# Reshaping a nanobody against a STAS/SEC14 domain-containing protein

The starting design is a nanobody modelled with all three CDR loops against a helical face of its target, a STAS/SEC14 domain-containing protein from Eubacteriales. All structures and binding effects here come from computation, not measurement.

Target sequence: MKRIKDKFESEYDDIQLAINKKSFELNYNGGTIWCEHLDGMGINDQEVIAKFKGDLSKMMRPSVSSNVIINLDETKITESISNEIVEGLVGDNKRLRKVAFVGVDKKHYSLFKKIHNYSGAIVEFFDDYEKAKEWVL

Starting nanobody: QVQLAETGGGLVQPGGARTLSCAASESISSFNIMGWYRQAPGKPRELVAEILIGGSTNYGDSLKGRFTISRDNAANTVNLQMNNLAPEDTALYYCNAQNYPSDEVEEYWGQGTQVTVSS

Structure prediction before any mutation:
Amino acid sequence: MKRIKDKFESEYDDIQLAINKKSFELNYNGGTIWCEHLDGMGINDQEVIAKFKGDLSKMMRPSVSSNVIINLDETKITESISNEIVEGLVGDNKRLRKVAFVGVDKKHYSLFKKIHNYSGAIVEFFDDYEKAKEWVL
Amino acid sequence: QVQLAETGGGLVQPGGARTLSCAASESISSFNIMGWYRQAPGKPRELVAEILIGGSTNYGDSLKGRFTISRDNAANTVNLQMNNLAPEDTALYYCNAQNYPSDEVEEYWGQGTQVTVSS
């Protein structure tokens, strides 16, 4: 009982922290970046998918940047999450230029690289959010 | 073991149409990607069409518009509708399924079905 409760409370705290992180567009002299915050969400894949799907309508507006960072640091990537991310990034008529993934385990690289085949976007992976920002600009 | 079985091949006249079907031994929803490839004699195998589990598609160059890939969950098949066929479409057509359990892809292939376009 106690160990199960403690684990659940930790996962809930992670979910609340990630839910409070808004995704937004950064503006720089050298260009713009849509920053998708899916980081720190722990193991609750339903909440990750719900947040990503809710953000998609904003991210895919023609006036929003075609350079995207998907931050998944401290978030467990399930098969459902990876499928939803790939489908969402390629399933719109907007052509993304670059997609940087932050905090993604190597085992997901091959699937996420398929985004290039469907959309033409260049895909890269980073441990460091600052390096990802430098690369997409 | 995953098994893929293609049907629908055969002889067709120029300008004709044909639908290929790929049946899988597992649910087609268990694969990240399913698709069709083809190989004409003396040529490398090439992508014809592929479809993500969520329905997004990708086509080989100049095939979009003539060829349409779809999934039929009720029949548990992935289908390729081919229209306005020409002799250049003569090839052995293979079904393909892909899973990504790790950085390495797990790929599965059918034995292929022949499509021959001739008058």

Residues are numbered sequentially along each chain, not by an antibody scheme. In CDR1, N32 hydrogen-bonds to target N83, and I33 rests on target K114. In CDR2, E50 forms a salt bridge with that lysine, L52 and N58 lie against target Y118, and S56 hydrogen-bonds to target E87. In CDR3, Y100 covers target S110 and L111, while D103 hydrogen-bonds to target K107 and S110.

Each candidate is built from the best design so far, called the reference, and compared with it.

## 1. S30R, I33F and L52T

Binder S30 has no steady target contact, I33 touches target K114, and L52 touches target Y118. Carrying S30R, I33F and L52T, the modelled complex appears more stable than the starting one, and this candidate becomes the reference.

F33 spans target L111, K114 and Y118, while T52 keeps the Y118 contact and hydrogen-bonds to target E87. R30 finds no steady partner. Elsewhere, binder Q98 gains a hydrogen bond to target K114, I53 leaves target N83, and S56 loses its backbone bond to target E87. Broader packing and the new bonds may both help, but this candidate cannot separate them.

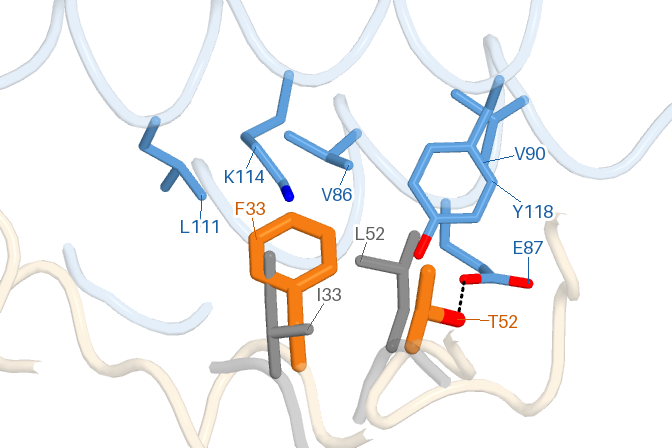
L52T and I33F near target E87, L111, K114 and Y118, with old side chains gray, new ones orange and target residues blue. Here and below, any dashes link polar atoms that lie close in one sampled model; the text follows the consensus of the predictions, so the two can differ.

## 2. F33Q

F33Q puts a polar amide where the binder's ring meets target L111, K114 and Y118. The variant is predicted to perform far worse than the reference. No reliable pose emerges, so lost hydrophobic packing is only an inference.

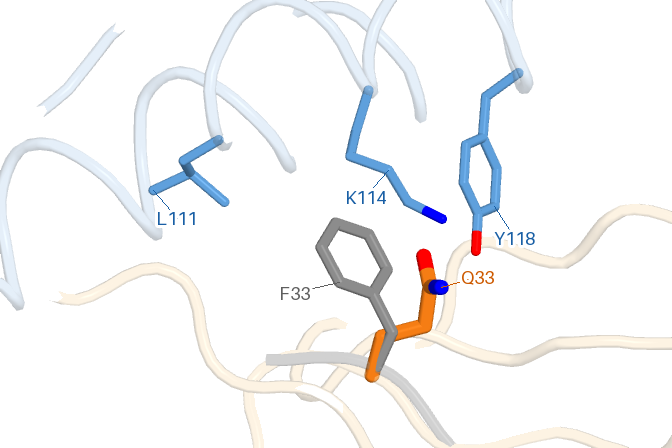
F33Q laid onto the reference pose, beside target L111, K114 and Y118.

## 3. F33I

F33I restores the original isoleucine in place of the ring on target L111, K114 and Y118. Against the reference, it loses heavily on predicted affinity.

I33 reaches only target K114, and binder Q98 loses its bond to that lysine. With R30 and T52 still present, this isolates the value of phenylalanine, whose flat ring probably covers a patch that isoleucine cannot.

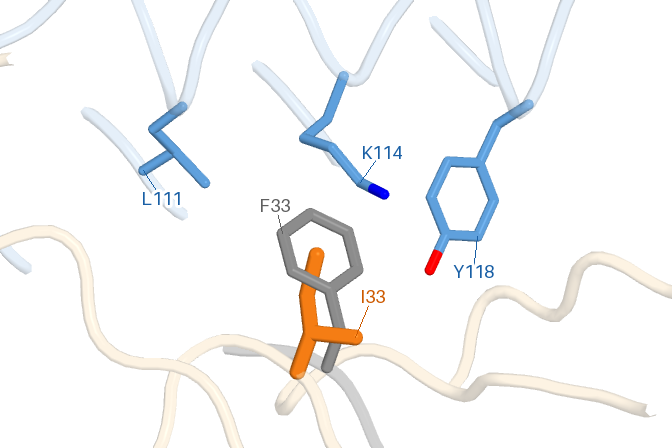
F33I with target L111, K114 and Y118.

## 4. E50D

E50D shortens the binder acid that pairs with target K114 and both hydrogen-bonds to and lies against target Y118. The modelled complex appears far less stable than the reference.

D50 keeps only the hydrogen bond to Y118. The charge is unchanged, so aspartate probably lacks the reach for the salt bridge.

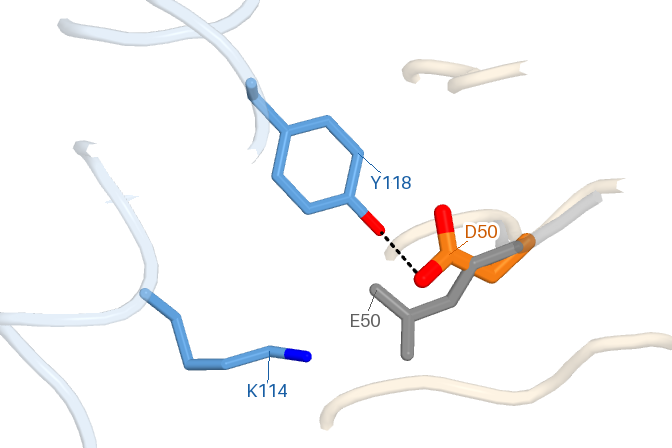
E50D with target K114 and Y118.

## 5. S56P

S56P replaces a binder serine that hydrogen-bonds to target E87. The variant is expected to perform worse than the reference. Proline rests on target V90 and Y118 but cannot donate a hydrogen bond, and the packing apparently does not compensate.

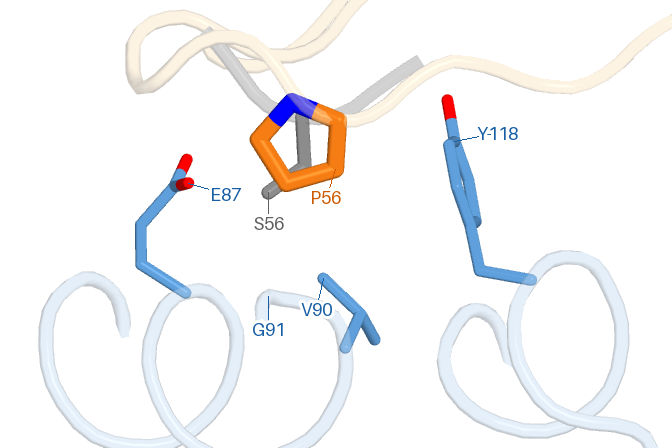
S56P with target E87, V90, G91 and Y118.

## 6. F33W

F33W enlarges the binder ring that lies on target L111, K114 and Y118. It loses to the reference on predicted affinity by a wide margin. There is no dependable pose to inspect, but the site may be too tight for tryptophan.

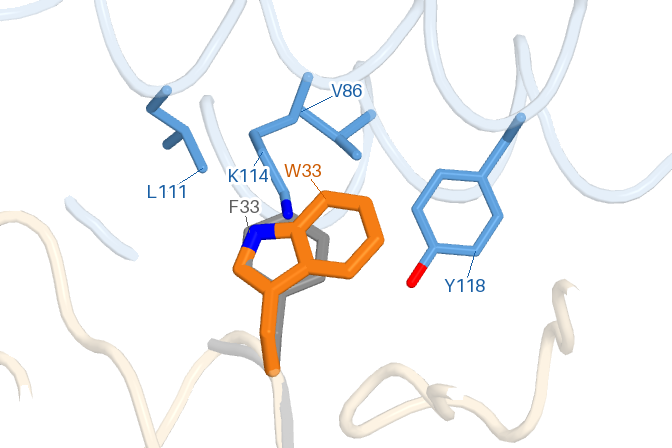
F33W laid onto the reference pose, beside target V86, L111, K114 and Y118.

## 7. F33Q, S56G and S102E

F33Q removes the ring on target L111, K114 and Y118, S56G removes the hydroxyl at target E87, and S102E alters a serine grazing target K107. The computed complex appears far less stable than the reference.

Its pose is uncertain. F33Q alone was already very costly, so little can be learned about the other changes.

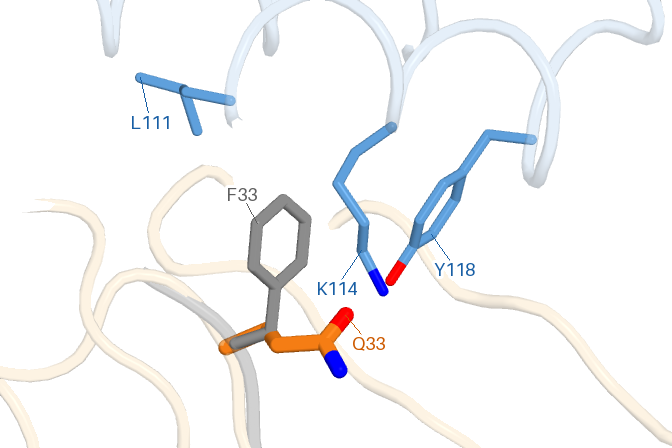
F33Q overlaid on the reference pose, with target L111, K114 and Y118.

## 8. N32F

N32F replaces a binder amide that hydrogen-bonds to target N83 and touches target L111. The variant is predicted to perform on par with the reference and is not kept.

F32 lies against target N83, V86 and E87, but the bond to N83 goes, as do hydrogen bonds from binder N58, Q98 and D103. Added packing and lost bonds may roughly cancel.

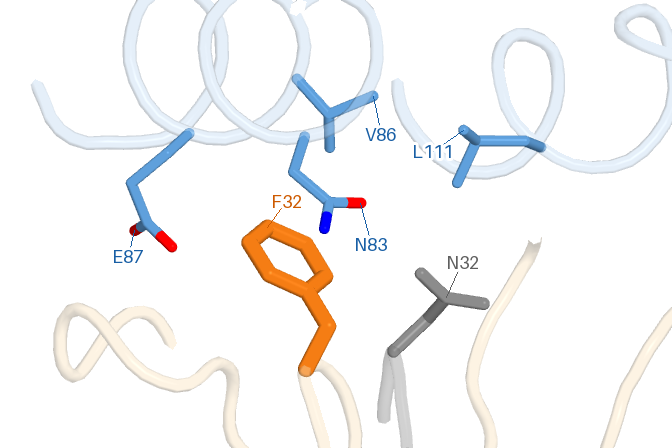
N32F with target N83, V86, E87 and L111.

## 9. N58V

Binder N58 hydrogen-bonds to the backbone of target N117 and rests on target Y118. Against the reference, the N58V variant wins on predicted affinity and takes its place.

V58 keeps only the Y118 contact. The contacts alone do not explain the gain, though a compact nonpolar side chain may suit the tyrosine ring better.

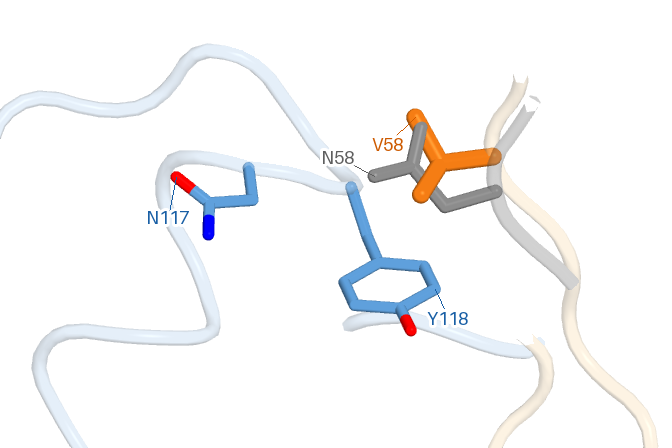
N58V with target N117 and Y118.

## 10. S56A, N99R and Y100F

Binder S56 now bonds to target E87 and touches V90, N99 has no steady partner, and Y100 covers target S110, L111 and K114. Carrying S56A, N99R and Y100F, the modelled complex appears less stable than the reference.

A56 touches target V90 and Y118 without the E87 bond, R99 merely brushes target E79, and F100 loses target K114. Binder D103 also loses its backbone bonds to the target. Any of these losses could contribute.

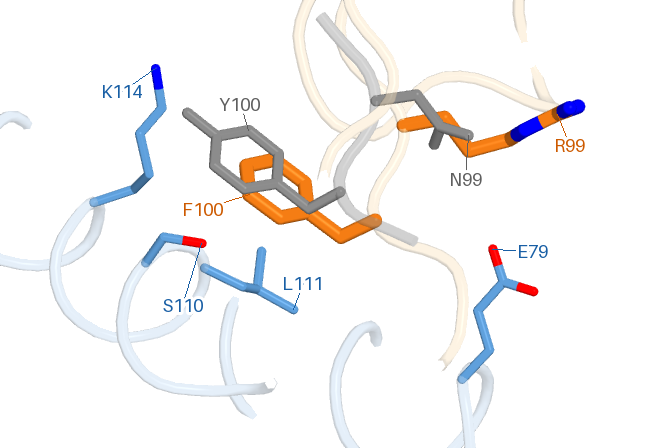
Y100F and N99R with target E79, S110, L111 and K114.

## 11. G54W

G54W adds a large ring where the binder only skims target E87. The variant is predicted to perform worse than the reference.

W54 spreads over target N83, V86, E87 and V90 and hydrogen-bonds to E87. However, binder T52 loses its own bond to that glutamate, and binder N32 leaves target L111. The bulk may disturb contacts worth more than those it adds.

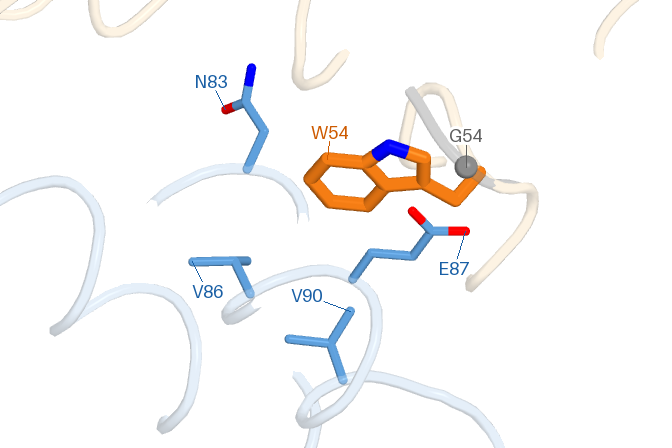
G54W with target N83, V86, E87 and V90.

## 12. Q98F

Q98F replaces the binder glutamine that hydrogen-bonds to target K114. Against the reference, it loses heavily on computed affinity. No trustworthy pose results, but the ring cannot reproduce the amide's bond and may crowd its neighbours.

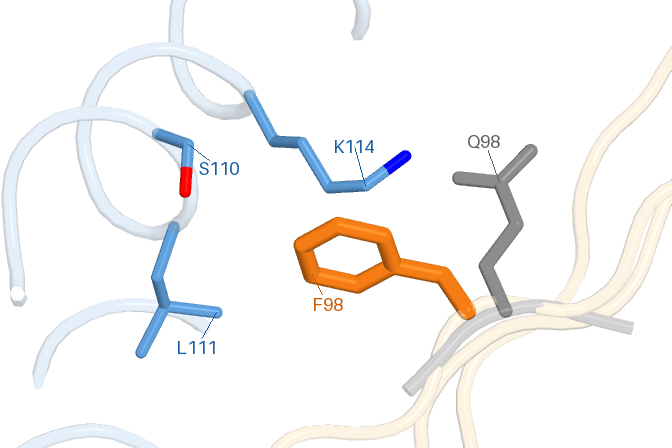
Q98F laid onto the reference pose, beside target S110, L111 and K114.

## 13. S56A, Y100F and E104D

Binder S56 contacts target E87 and V90, Y100 covers target S110, L111 and K114, and E104 makes no lasting contact. With S56A, Y100F and E104D, the modelled complex appears less stable than the reference.

F100 keeps the tyrosine's contacts, and D104 stays unengaged. A56 trades the bond to target E87 for contact with target Y118, which is the likeliest cause, though it is not isolated.

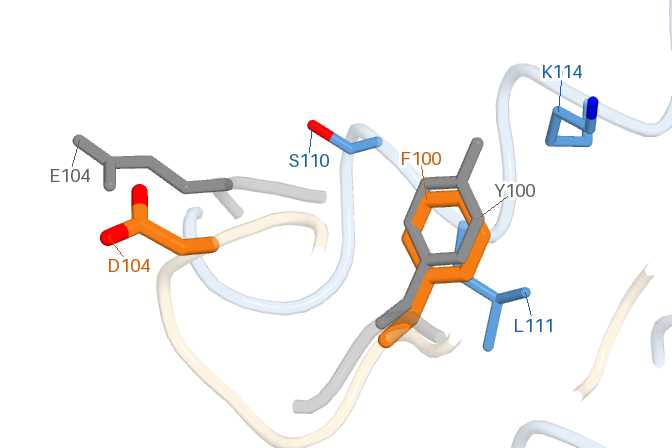
Y100F and E104D with target S110, L111 and K114.

## 14. I51V, G54K and Y100F

Binder I51 and G54 graze target Y118 and E87 respectively, while Y100 lies on target S110, L111 and K114. The variant with I51V, G54K and Y100F is expected to perform on par with the reference, which stays.

V51 and F100 preserve the old contacts. K54 gains a salt bridge to target E84 and a backbone bond to target E87, but sits near the positive target K53, so repulsion may offset the gains.

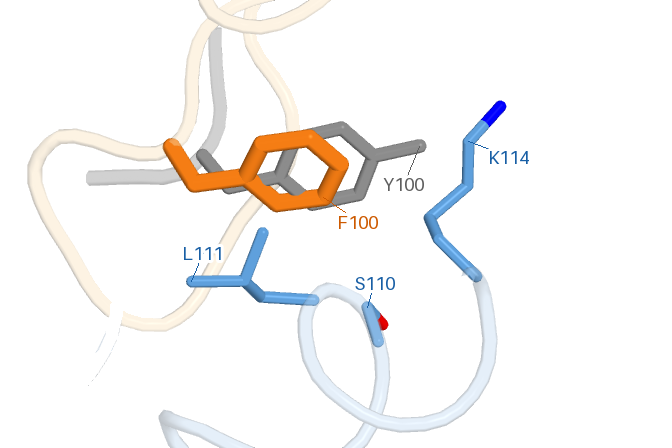
Y100F with target S110, L111 and K114.

## 15. E50D, G54N and Y100L

E50D shortens the acid bonded to target K114 and Y118, G54N adds an amide near target E87, and Y100L removes the ring on target S110, L111 and K114. The variant falls far behind the reference on predicted affinity.

No reliable pose shows why, although E50D, very costly alone, could be enough.

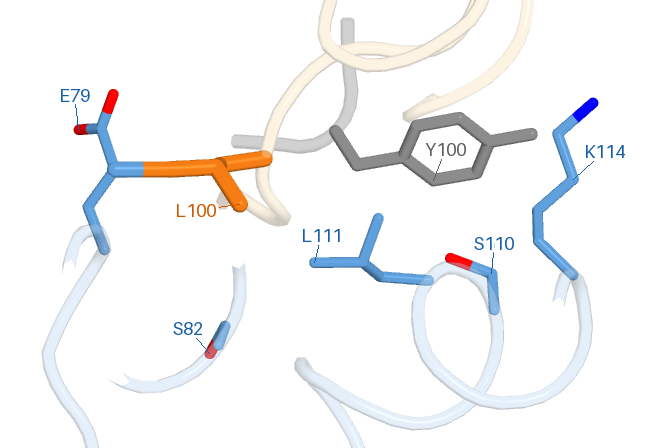
Y100L laid onto the reference pose, beside target E79, S82, S110, L111 and K114.

## 16. T52N, S56A and V58L

Binder T52 and S56 both hydrogen-bond to target E87, while T52 and V58 rest on target Y118. Carrying T52N, S56A and V58L, the modelled complex appears far less stable than the reference.

N52 hardly reaches target V90 and Y118, A56 touches target Y118, and L58 meets target N117 and Y118. Losing both hydroxyl partners of target E87 is a plausible cause, though no single change can be blamed.

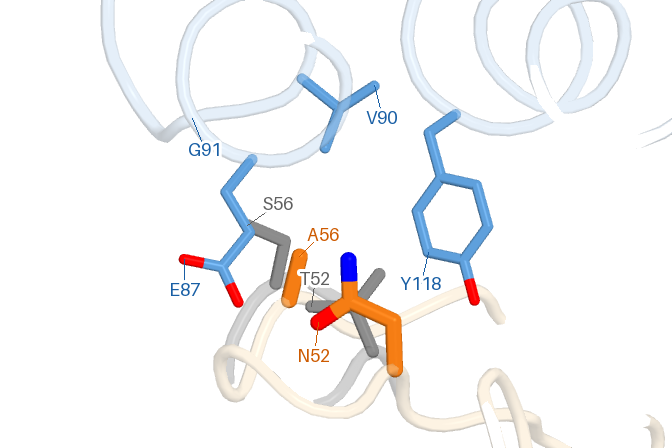
S56A and T52N with target E87, V90, G91 and Y118.

## What this target wants from a binder

The best design by predicted binding is candidate 9, which carries S30R, I33F, L52T and N58V and has a confidently modelled interface.

Final nanobody: QVQLAETGGGLVQPGGARTLSCAASESISRFNFMGWYRQAPGKPRELVAEITIGGSTVYGDSLKGRFTISRDNAANTVNLQMNNLAPEDTALYYCNAQNYPSDEVEEYWGQGTQVTVSS

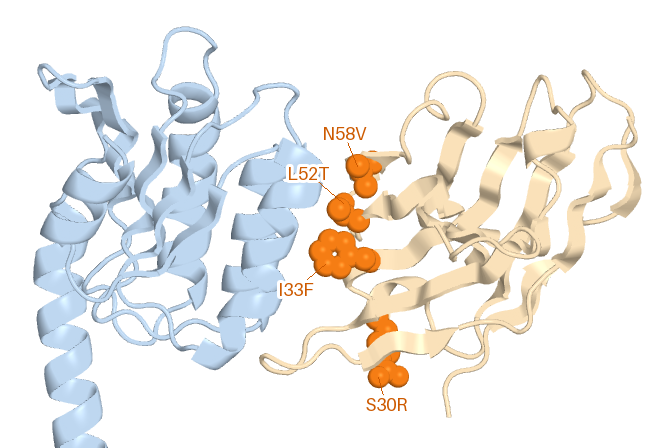
The whole final complex, with the target pale blue, the binder pale orange and side chains that differ from the start as orange spheres.

The predictions favor a binder organized around target L111, K114, Y118 and E87. Phenylalanine at binder position 33 spans the first three, and isoleucine, glutamine and tryptophan all fare far worse there. Target K114 appears best served by the long acid of binder E50 and the amide of binder Q98. Target E87 appears to prefer small hydroxyl side chains, as in binder T52 and S56.

Valine is favored over asparagine at binder position 58, beside target Y118. Binder N32, Y100 and D103 complete the interface, and phenylalanine seems tolerable at position 100 in at least one combination.

The predictions argue against shortening binder E50, removing the hydroxyls facing target E87, or placing large rings at binder positions 54 and 98. Extra contacts bring no predicted gain at binder positions 32 and 54, where they come with lost hydrogen bonds or a nearby like charge.